# Fitting a nanobody to an Akkermansia DUF177 protein

The target was a DUF177 domain-containing protein from Akkermansia. Its binding site combined an acidic loop, a helix bearing both charged and hydrophobic side chains, the loop following that helix, and neighbouring strands.

Target sequence: MKRLLVELENLPEAGKKYSGELDSEIFGIDDEEVTSIGPLAFDLHVQRFENELFVRGNISAPFKFRCVRCLGYFDYVVEVCDFAASFQIDSQNVVDVSDSLREEIVLDFPAYPKCADGGMENDCMAKTPYFGVDKEGGTGVNSSAPIRNSGVWDALNELGDHH

Starting nanobody sequence: QWQLVESGGGLVQAGGSLRLSCTASGRSFSSNSMGWYRQTAGNEREWVAYINPGGIRLYADSVKGRFTISRDNAKNTVYLQMNSLKPEDTAVYYCAANSRRPVGSGRYNRVDSWGQGTPVTVSS

This is the structural model for those sequences.
């Protein structure tokens, strides 16, 4: 299984960009209510400072969720636009950052997926004619776009340049 | 603050089964994602299984098909049923509550709270 490995030898002082994809098997999905329909895509900048490796950038992955209201399925892209992580460097020559990407994506899974999360409110309403009971997803903030305003991102400048 | 207490660890022969429990005290158990991690001496903690508030379950490749995570929100408890145990499953198992805090490190810094751990030994 492909993993994102950062080799510390010859890592430029200004850092290095990593772009690519990880196979969706990394998510470990064993549940009928969610299916991965594409890879974990990443576009990251990696920089070492002393004994820490800092990773920042964008990650995303597409999924198909079963709606809890109509039991139909809808597509939903989980996106983390302000991903940030750091890793302790001791004696290793390689840092595997793959698990931190997976963890960030799965934390942003909707707990109770609804068609409105994927922008498919009209399709969902075919089985539930009264749509006013969903106060979160009614028509306002449409979560069909990748998740980008979750509480995960509230630490604005915390992930800036960690010198 | 969460208080997490693991139980159910012990000594078992390879091929055997154990069921770990983790009881949480604190607010909003039903709205939090929960996970199991394990650690051997001298190594970083390793993710094992994850369950979100809605019951979606995820597993590390090394345990998929052998372990099952579940939760009982009425009892504020998360479980890890471990079947077909192997010597390489020997570790201290930790229950964890995950929060939506910024990631500080890939070394499980995303975990809001940890339990004290319950040791599991699988003899060959």
């Amino acid at each position: 299984m492909k993993r994102l490995l950062v080799e510390l030898e010859n890592l430029p002082e200004a850092g290095k960009k990593y772009s690519g994809e990880l196979d969706s098997e990394i998510f470990g999905i064993d549940d009928e209510e969610v299916t991965s329909i594409g890879p974990l895509a990443f576009d990251l900048h990696v920089q070492r400072f002393e004994n820490e490796l800092f990773v920042r950038g964008n990650i995303s992955a597409p999924f198909k969720f079963r709606c809890v209201r109509c039991l139909g399925y809808f597509d939903y892209v989980v996106e983390v636009c302000d991903f940030a992580a750091s890793f302790q460097i001791d004696s290793q020559n390689v840092v595997d950052v793959s698990d931190s990407l997976r963890e960030e994506i799965v934390l942003d899974f909707p707990a109770y997926p609804k068609c409105a999360d994927g922008g498919m409110e009209n399709d969902c309403m075919a089985k539930t004619p009264y749509f006013g009971v969903d106060k979160e997803g009614g028509t306002g903030v449409n979560s069909s776009a990748p998740i980008r305003n979750s509480g995960v991102w509230d630490a604005l400048n915390e992930l800036g340049d960690h010198h | 603050q969460w208080q997490l207490v693991e139980s159910g660890g012990g000594l078992v022969q390879a091929g055997g089964s154990l069921r770990l429990s983790c009881t949480a005290s604190g607010r909003s158990f039903s709205s939090n994602s929960m996970g199991w991690y394990r650690q051997t001496a001298g190594n970083e903690r390793e993710w094992v299984a994850y369950i979100n508030p809605g019951g979606i379950r995820l597993y590390a490749d090394s345990v998929k098909g052998r372990f099952t995570i579940s939760r009982d929100n009425a009892k504020n408890t998360v479980y890890l049923q471990m079947n077909s145990l192997k010597p390489e499953d020997t570790a201290v198992y930790y229950c964890a509550a995950n929060s939506r805090r910024p990631v500080g490190s890939g070394r499980y810094n995303r975990v809001d709270s940890w339990g004290q751990g319950t040791p599991v030994t699988v003899s060959s």

All structures and binding outcomes here were computational estimates, and none was measured. Residues are numbered sequentially along each chain, not by an antibody scheme, and CDR1 to CDR3 are the nanobody's binding loops. Each trial made replacements in the reference, the best design up to that point, and was compared with it.

## CDR2 and the acidic loop

Trial 1 introduced P53F/R57H/R100M into the starting design, and predicted affinity was much lower. The binder's P53 had rested on target A111, its R57 had formed a salt bridge with target D31, and its R100 had grazed target L107. The variant could not be placed reliably. A mostly neutral histidine may have been a poor partner for aspartate, but the other replacements could also have contributed.

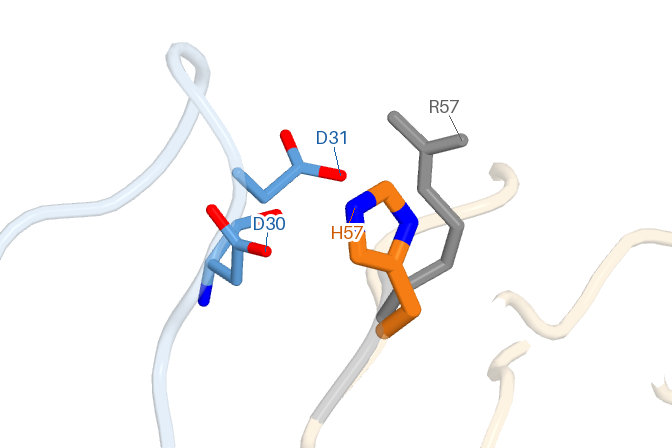
R57H laid onto the reference pose near target D30 and D31, with the old side chain gray, the new one orange and target residues blue. The close-ups each come from a single predicted structure, whose polar contacts are dashed; only those that persist from model to model count as bonds in the text.

With Y59H/R107S, trial 2 gave higher predicted affinity and became the reference. Like the tyrosine before it, binder H59 paired its backbone with target G28 and lay against D30, but it also hydrogen-bonded to D30. Binder S107 brushed target A84 and E104, where arginine had made no lasting contact. The pose shifted, and binder I56 lost its packing against target F109. The added bond to the acidic loop was a plausible benefit, although neither replacement was tested alone.

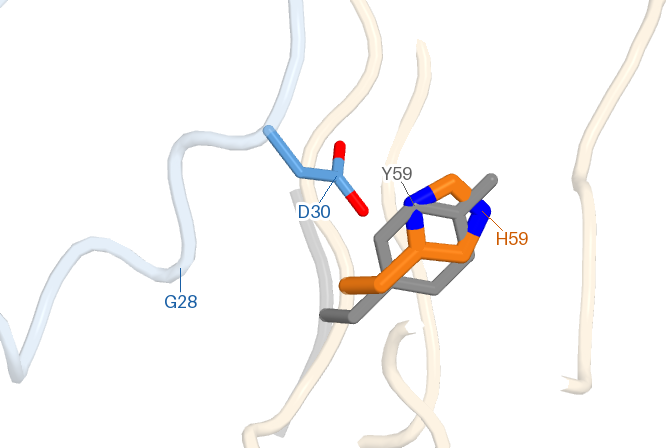
Y59H beside target G28 and D30.

Trial 3 tested S28Q/I56Y/G106T, which lowered predicted affinity sharply. In the reference, binder I56 sat against target F65, binder G106 lightly touched target A84, and binder S28 had no steady partner. No dependable pose emerged for the variant. Tyrosine may have been too bulky for the hydrophobic spot at F65, or threonine may have restricted a bend that glycine allowed.

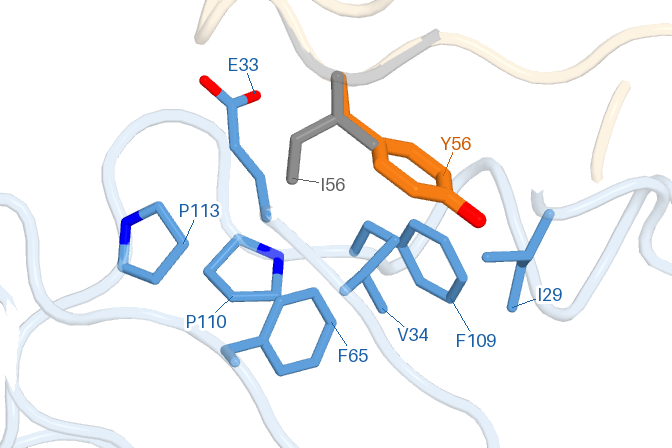
I56Y laid onto the reference pose among target residues including I29, V34, F65 and F109.

After R27W/S28M/L58I in trial 4, predicted affinity was far lower. Neither CDR1 residue had held a steady contact, whereas binder L58 had nestled among target G28, I29, V106 and F109, linking the acidic loop to the helix. The variant's placement was uncertain. Isoleucine branches closer to the backbone than leucine and may have fitted poorly there, though a disturbed CDR1 was also possible.

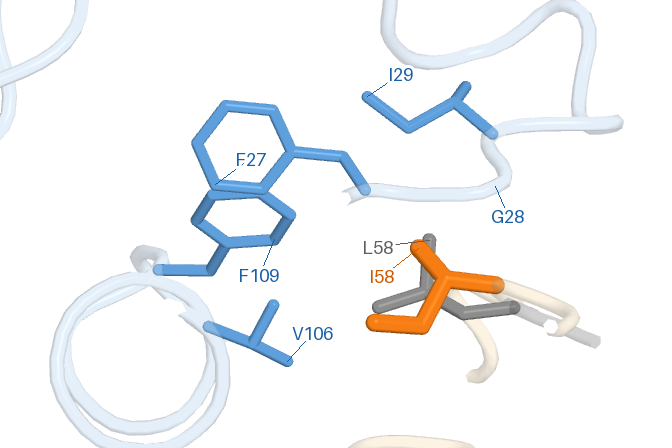
L58I with target F27, G28, I29, V106 and F109.

Trial 5, P53V/H59Y, had lower predicted affinity than the reference. Valine kept proline's contact with target A111 and also reached Y112, and the pose shifted. The restored tyrosine retained the backbone pairing with target G28 but lacked the hydrogen bond to D30. That loss may have outweighed any benefit from valine's extra contact.

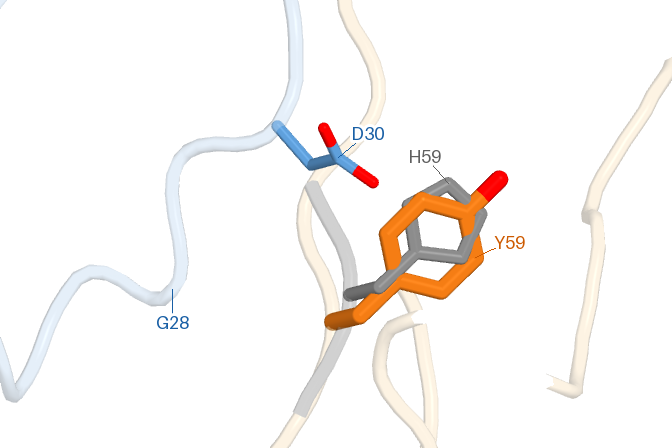
H59Y next to target G28 and D30.

G54W/V103E followed in trial 6 and brought a large drop in predicted affinity. Binder G54 had only skimmed target A111 and Y112, and binder V103 had skimmed target D82. With no trustworthy pose for the variant, the cause remained open. Tryptophan might have crowded the CDR2 turn, while glutamate might have been repelled by the nearby aspartate.

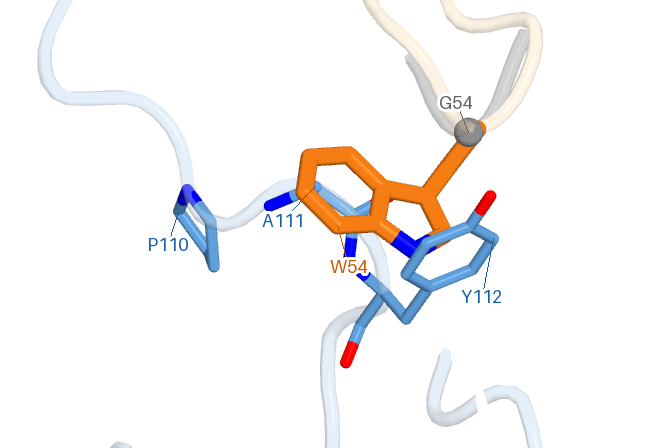
G54W laid onto the reference pose near target P110, A111 and Y112.

## Around the helix

In trial 7, S28Q/S33A left predicted affinity essentially unchanged, and the reference was kept. Binder position 28 still had no steady partner, and alanine at 33 grazed target L107 just as serine had. The pose moved and binder P53 lost its packing against target A111, apparently at little net cost.

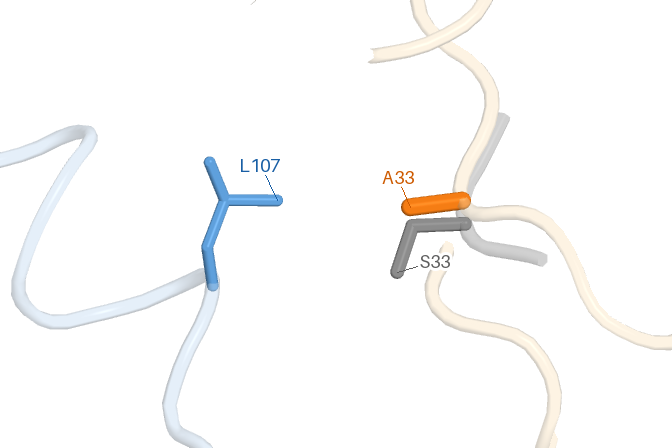
S33A beside target L107.

Trial 8 made R100K/Y108T, and predicted affinity was higher, so both were carried forward. Lysine preserved arginine's salt bridge with target D108 while also packing against L107 and D108. Threonine lay against target A85 and S86, as tyrosine had. Lysine's flexible hydrocarbon stem and charged tip may have suited the adjacent leucine and aspartate, but its effect could not be separated from threonine's.

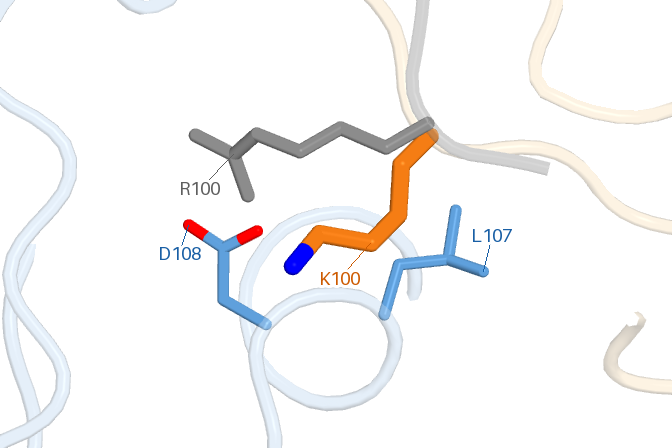
R100K with target L107 and D108.

For K100R/R110Y in trial 9, predicted affinity came out lower. Binder R100 kept the salt bridge to target D108 and the contact with L107, but no longer packed against D108. At binder position 110, tyrosine exchanged a salt bridge with target E104 for a hydrogen bond and spread across S100, E103, E104 and L107. The broader contact did not give a net gain, perhaps because a charge pair and some of lysine's packing were lost together.

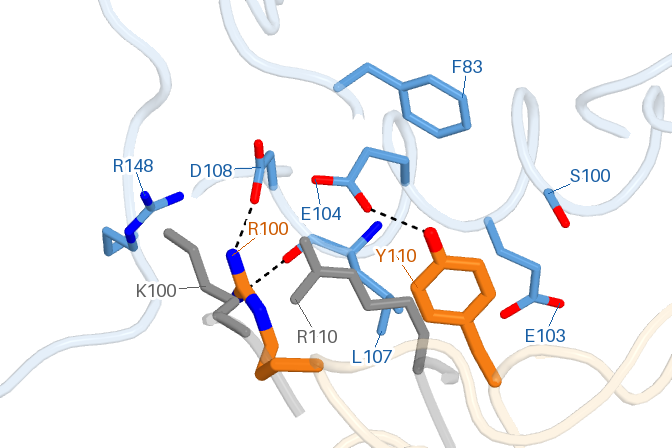
R110Y and K100R among target residues including S100, E103, E104, L107 and D108.

## The loop and strand edges

Trial 10 combined H59Y/T108Q and lowered predicted affinity. Tyrosine again lacked histidine's hydrogen bond to target D30. Glutamine gave up threonine's packing against target A85 and S86 and made only glancing contact with E103. Contacts had thinned in separate parts of the interface, and either loss could have mattered.

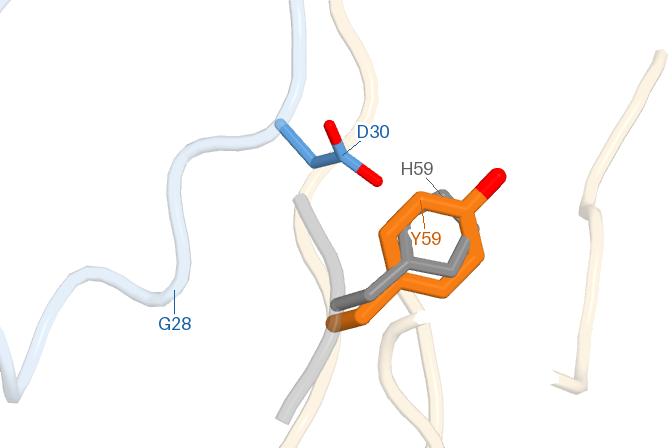
H59Y with target G28 and D30.

The replacements in trial 11 were R57I/S107T, and predicted affinity fell. Binder I57 kept a hydrogen bond from its backbone to target D31 and added a backbone pairing with D30, but could not form arginine's salt bridge. Threonine brushed target A84 much as serine had. The missing positive charge beside the acidic loop was the most evident candidate for the decline.

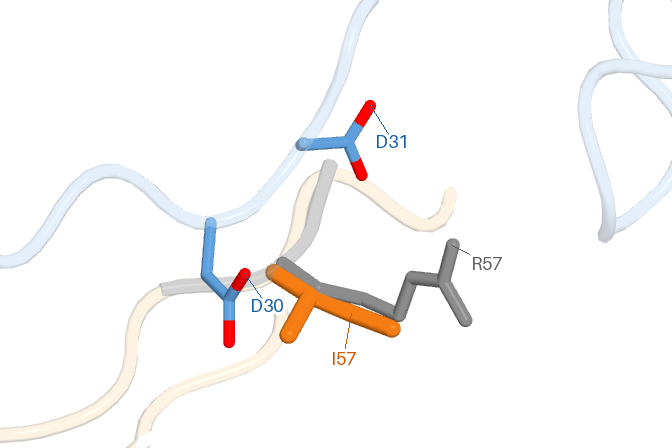
R57I alongside target D30 and D31.

Trial 12 paired H59Y/K100R, giving much lower predicted affinity. Binder position 59 lost its hydrogen bond to target D30, and this time arginine at 100 made no lasting contact, leaving lysine's interactions with target L107 and D108 unreplaced. The result supported keeping H59 and K100 together in the binder, without showing which mattered more.

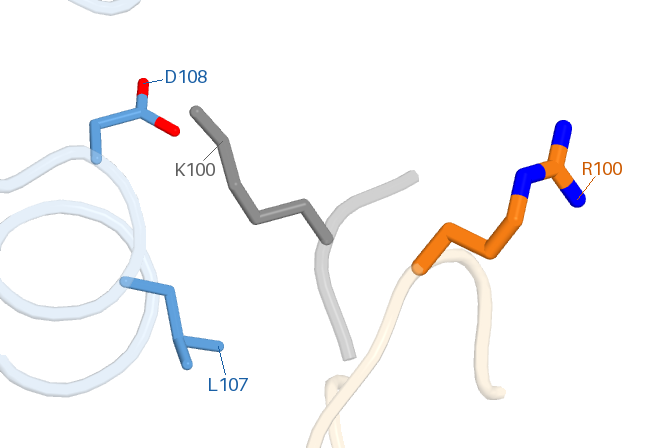
K100R near target L107 and D108.

When trial 13 introduced N52S/P102H, predicted affinity dropped steeply. Serine lost asparagine's light contacts with target F109, P110 and A111. Histidine hydrogen-bonded to the backbone of target A84, where proline had had no steady partner, and binder S105 gained contact with target F87. These contacts did not explain so large a fall, though the original residues may have helped shape their loops.

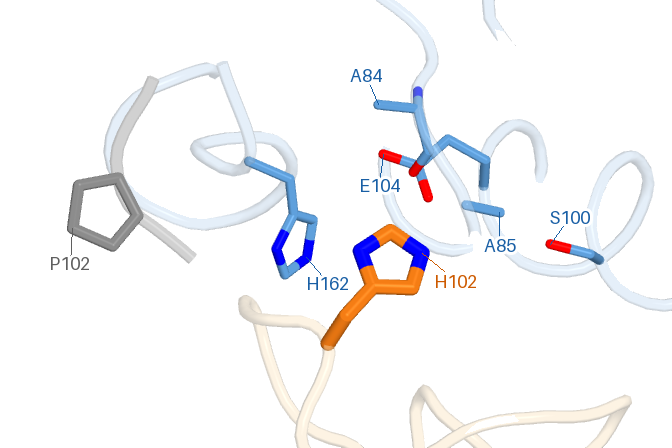
P102H, with the reference laid onto the variant's pose, near target residues including A84, A85, S100 and E104.

## Across the strands and helix

Trial 14 tested S105Y/T108Y/R110Y; predicted affinity was much higher, and this variant became the reference. Where serine had made no steady contact, binder Y105 leaned on target F54 and used its backbone to hydrogen-bond with R56. Binder Y108 traded packing against target A85 and S86 for a backbone pairing with A84. Binder Y110 covered target F83, S100, E103, E104 and L107, replacing the salt bridge to E104 with a hydrogen bond.

Nearby, binder K100 now engaged target E104, and binder S107 bonded to target R56 and touched A85. Binder R57 lost its backbone bond to target D31 but kept the salt bridge. The aromatic rings may have helped seat CDR3 across both strands and helix. Since R110Y had also been part of the decline in trial 9, the credit belonged to the combination.

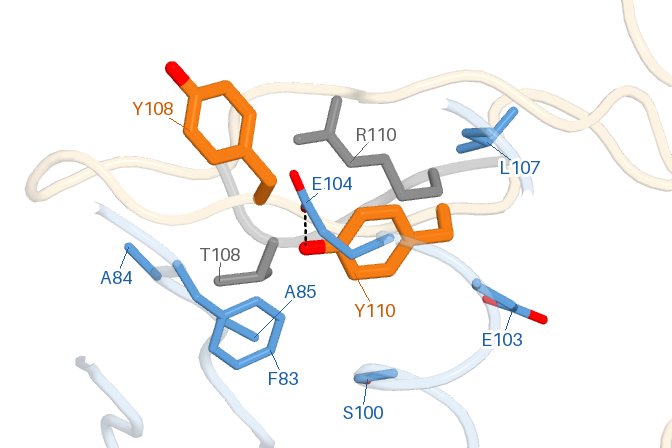
R110Y and T108Y with target F83, A84, A85, S100, E103, E104 and L107.

With S33F/Y108F in trial 15, predicted affinity was far lower. Binder S33 had lightly touched target L107, and binder Y108 had paired with target A84 through its backbone, a bond that phenylalanine could in principle retain. The variant had no reliable pose. Crowding by a large ring at position 33 was plausible, though a role for the missing tyrosine hydroxyl could not be excluded.

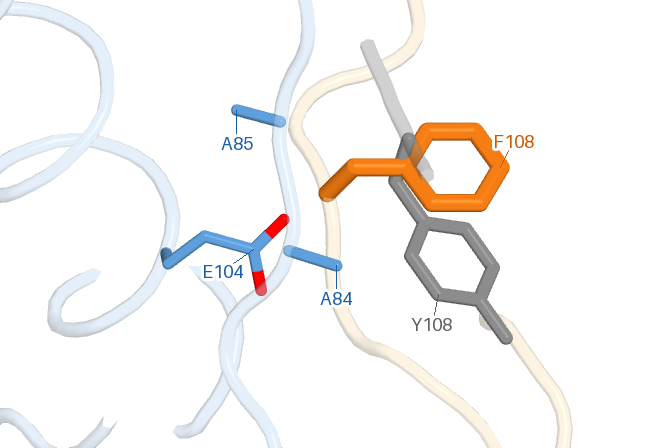
Y108F near target A84, A85 and E104.

Trial 16 made P53I/R57T and produced a large fall in predicted affinity. In the reference, proline rested on target A111 and arginine paired with target D31; the variant's contacts could not be established. Threonine lacked the charge for that salt bridge, like the isoleucine tried there earlier, and removing proline may also have loosened CDR2.

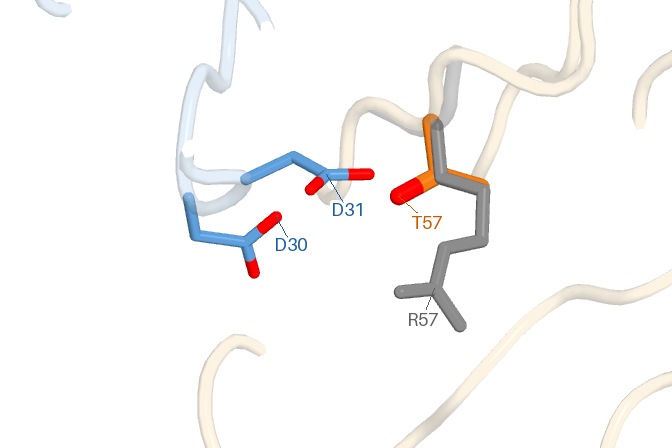
R57T laid onto the reference pose beside target D30 and D31.

Y50R/Y105P, in trial 17, left predicted affinity much lower. Binder Y50 had covered target V106 and L107 and hydrogen-bonded to the V106 backbone, while binder Y105 had engaged target F54 and R56. Modelling did not settle on a pose. Arginine probably suited the hydrophobic helix patch poorly, and proline removed an aromatic surface while possibly distorting CDR3.

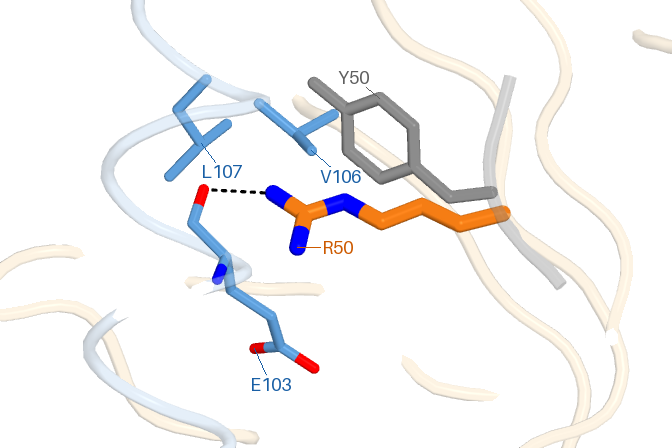
Y50R with target E103, V106 and L107.

In trial 18, N98I/Y108Q greatly lowered predicted affinity. Isoleucine grazed target L107 as asparagine had, but glutamine lost the backbone pairing with target A84. Other contacts went too: binder Y37 with target E103, binder K100 with target E104, and binder Y105 with target F54. Such scattered losses suggested that one or both replacements had changed how CDR3 sat.

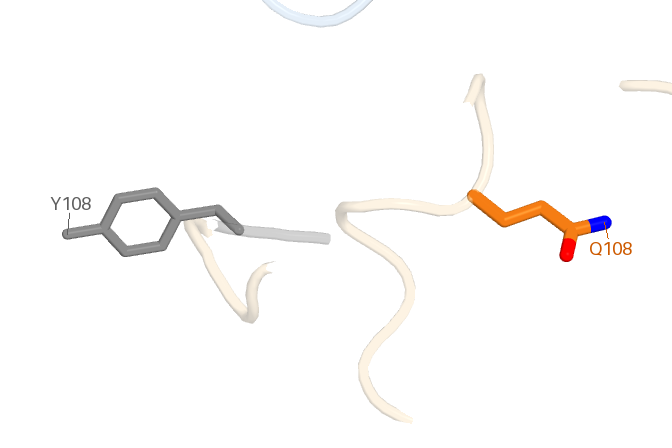
Y108Q, with the reference laid onto the variant's pose and no target residue close enough to draw.

## The whole interface

The best design overall came from trial 14, with a confidently modelled interface and much higher predicted affinity than the start. It differed from the start by Y59H/R100K/S105Y/R107S/R110Y, position 108 having returned to tyrosine.

Final nanobody sequence: QWQLVESGGGLVQAGGSLRLSCTASGRSFSSNSMGWYRQTAGNEREWVAYINPGGIRLHADSVKGRFTISRDNAKNTVYLQMNSLKPEDTAVYYCAANSKRPVGYGSYNYVDSWGQGTPVTVSS

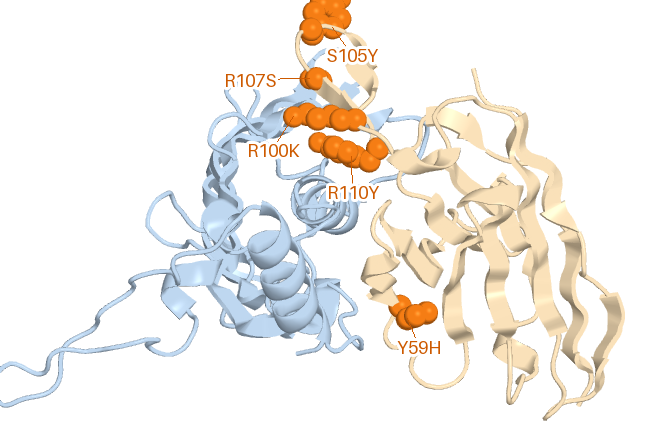
The final complex, with the target pale blue, the binder pale orange and side chains that differ from the start as orange spheres.

At the acidic loop, the predictions favored a positive charge and a compact hydrogen-bonding partner: binder R57 for target D31 and binder H59 for target D30, with framework K64 alongside. The adjoining hydrophobic surface was best served by binder I56 against target F65, binder L58 between loop and helix, and binder Y50 over target V106 and L107. Framework Y37 and W47 met target E103 and R102, respectively. Binder D61 remained near the like-charged target E25, a possible liability that no trial tested.

In CDR3, the predictions favored lysine at 100 near the target's acidic side chains, a small polar serine at 107, and tyrosines at 105, 108 and 110 together, spanning strands and helix. They disfavored variants that removed the binder's charge at 57, restored tyrosine at 59, put glutamine at 108, or added large rings at 33, 53, 54 or 56. Because replacements always came in groups, these were preferences among combinations. Overall, the predictions favored a binder with polar partners for the acidic loop, closely fitting hydrophobic residues beside it, and an aromatic CDR3 reaching onto the strands.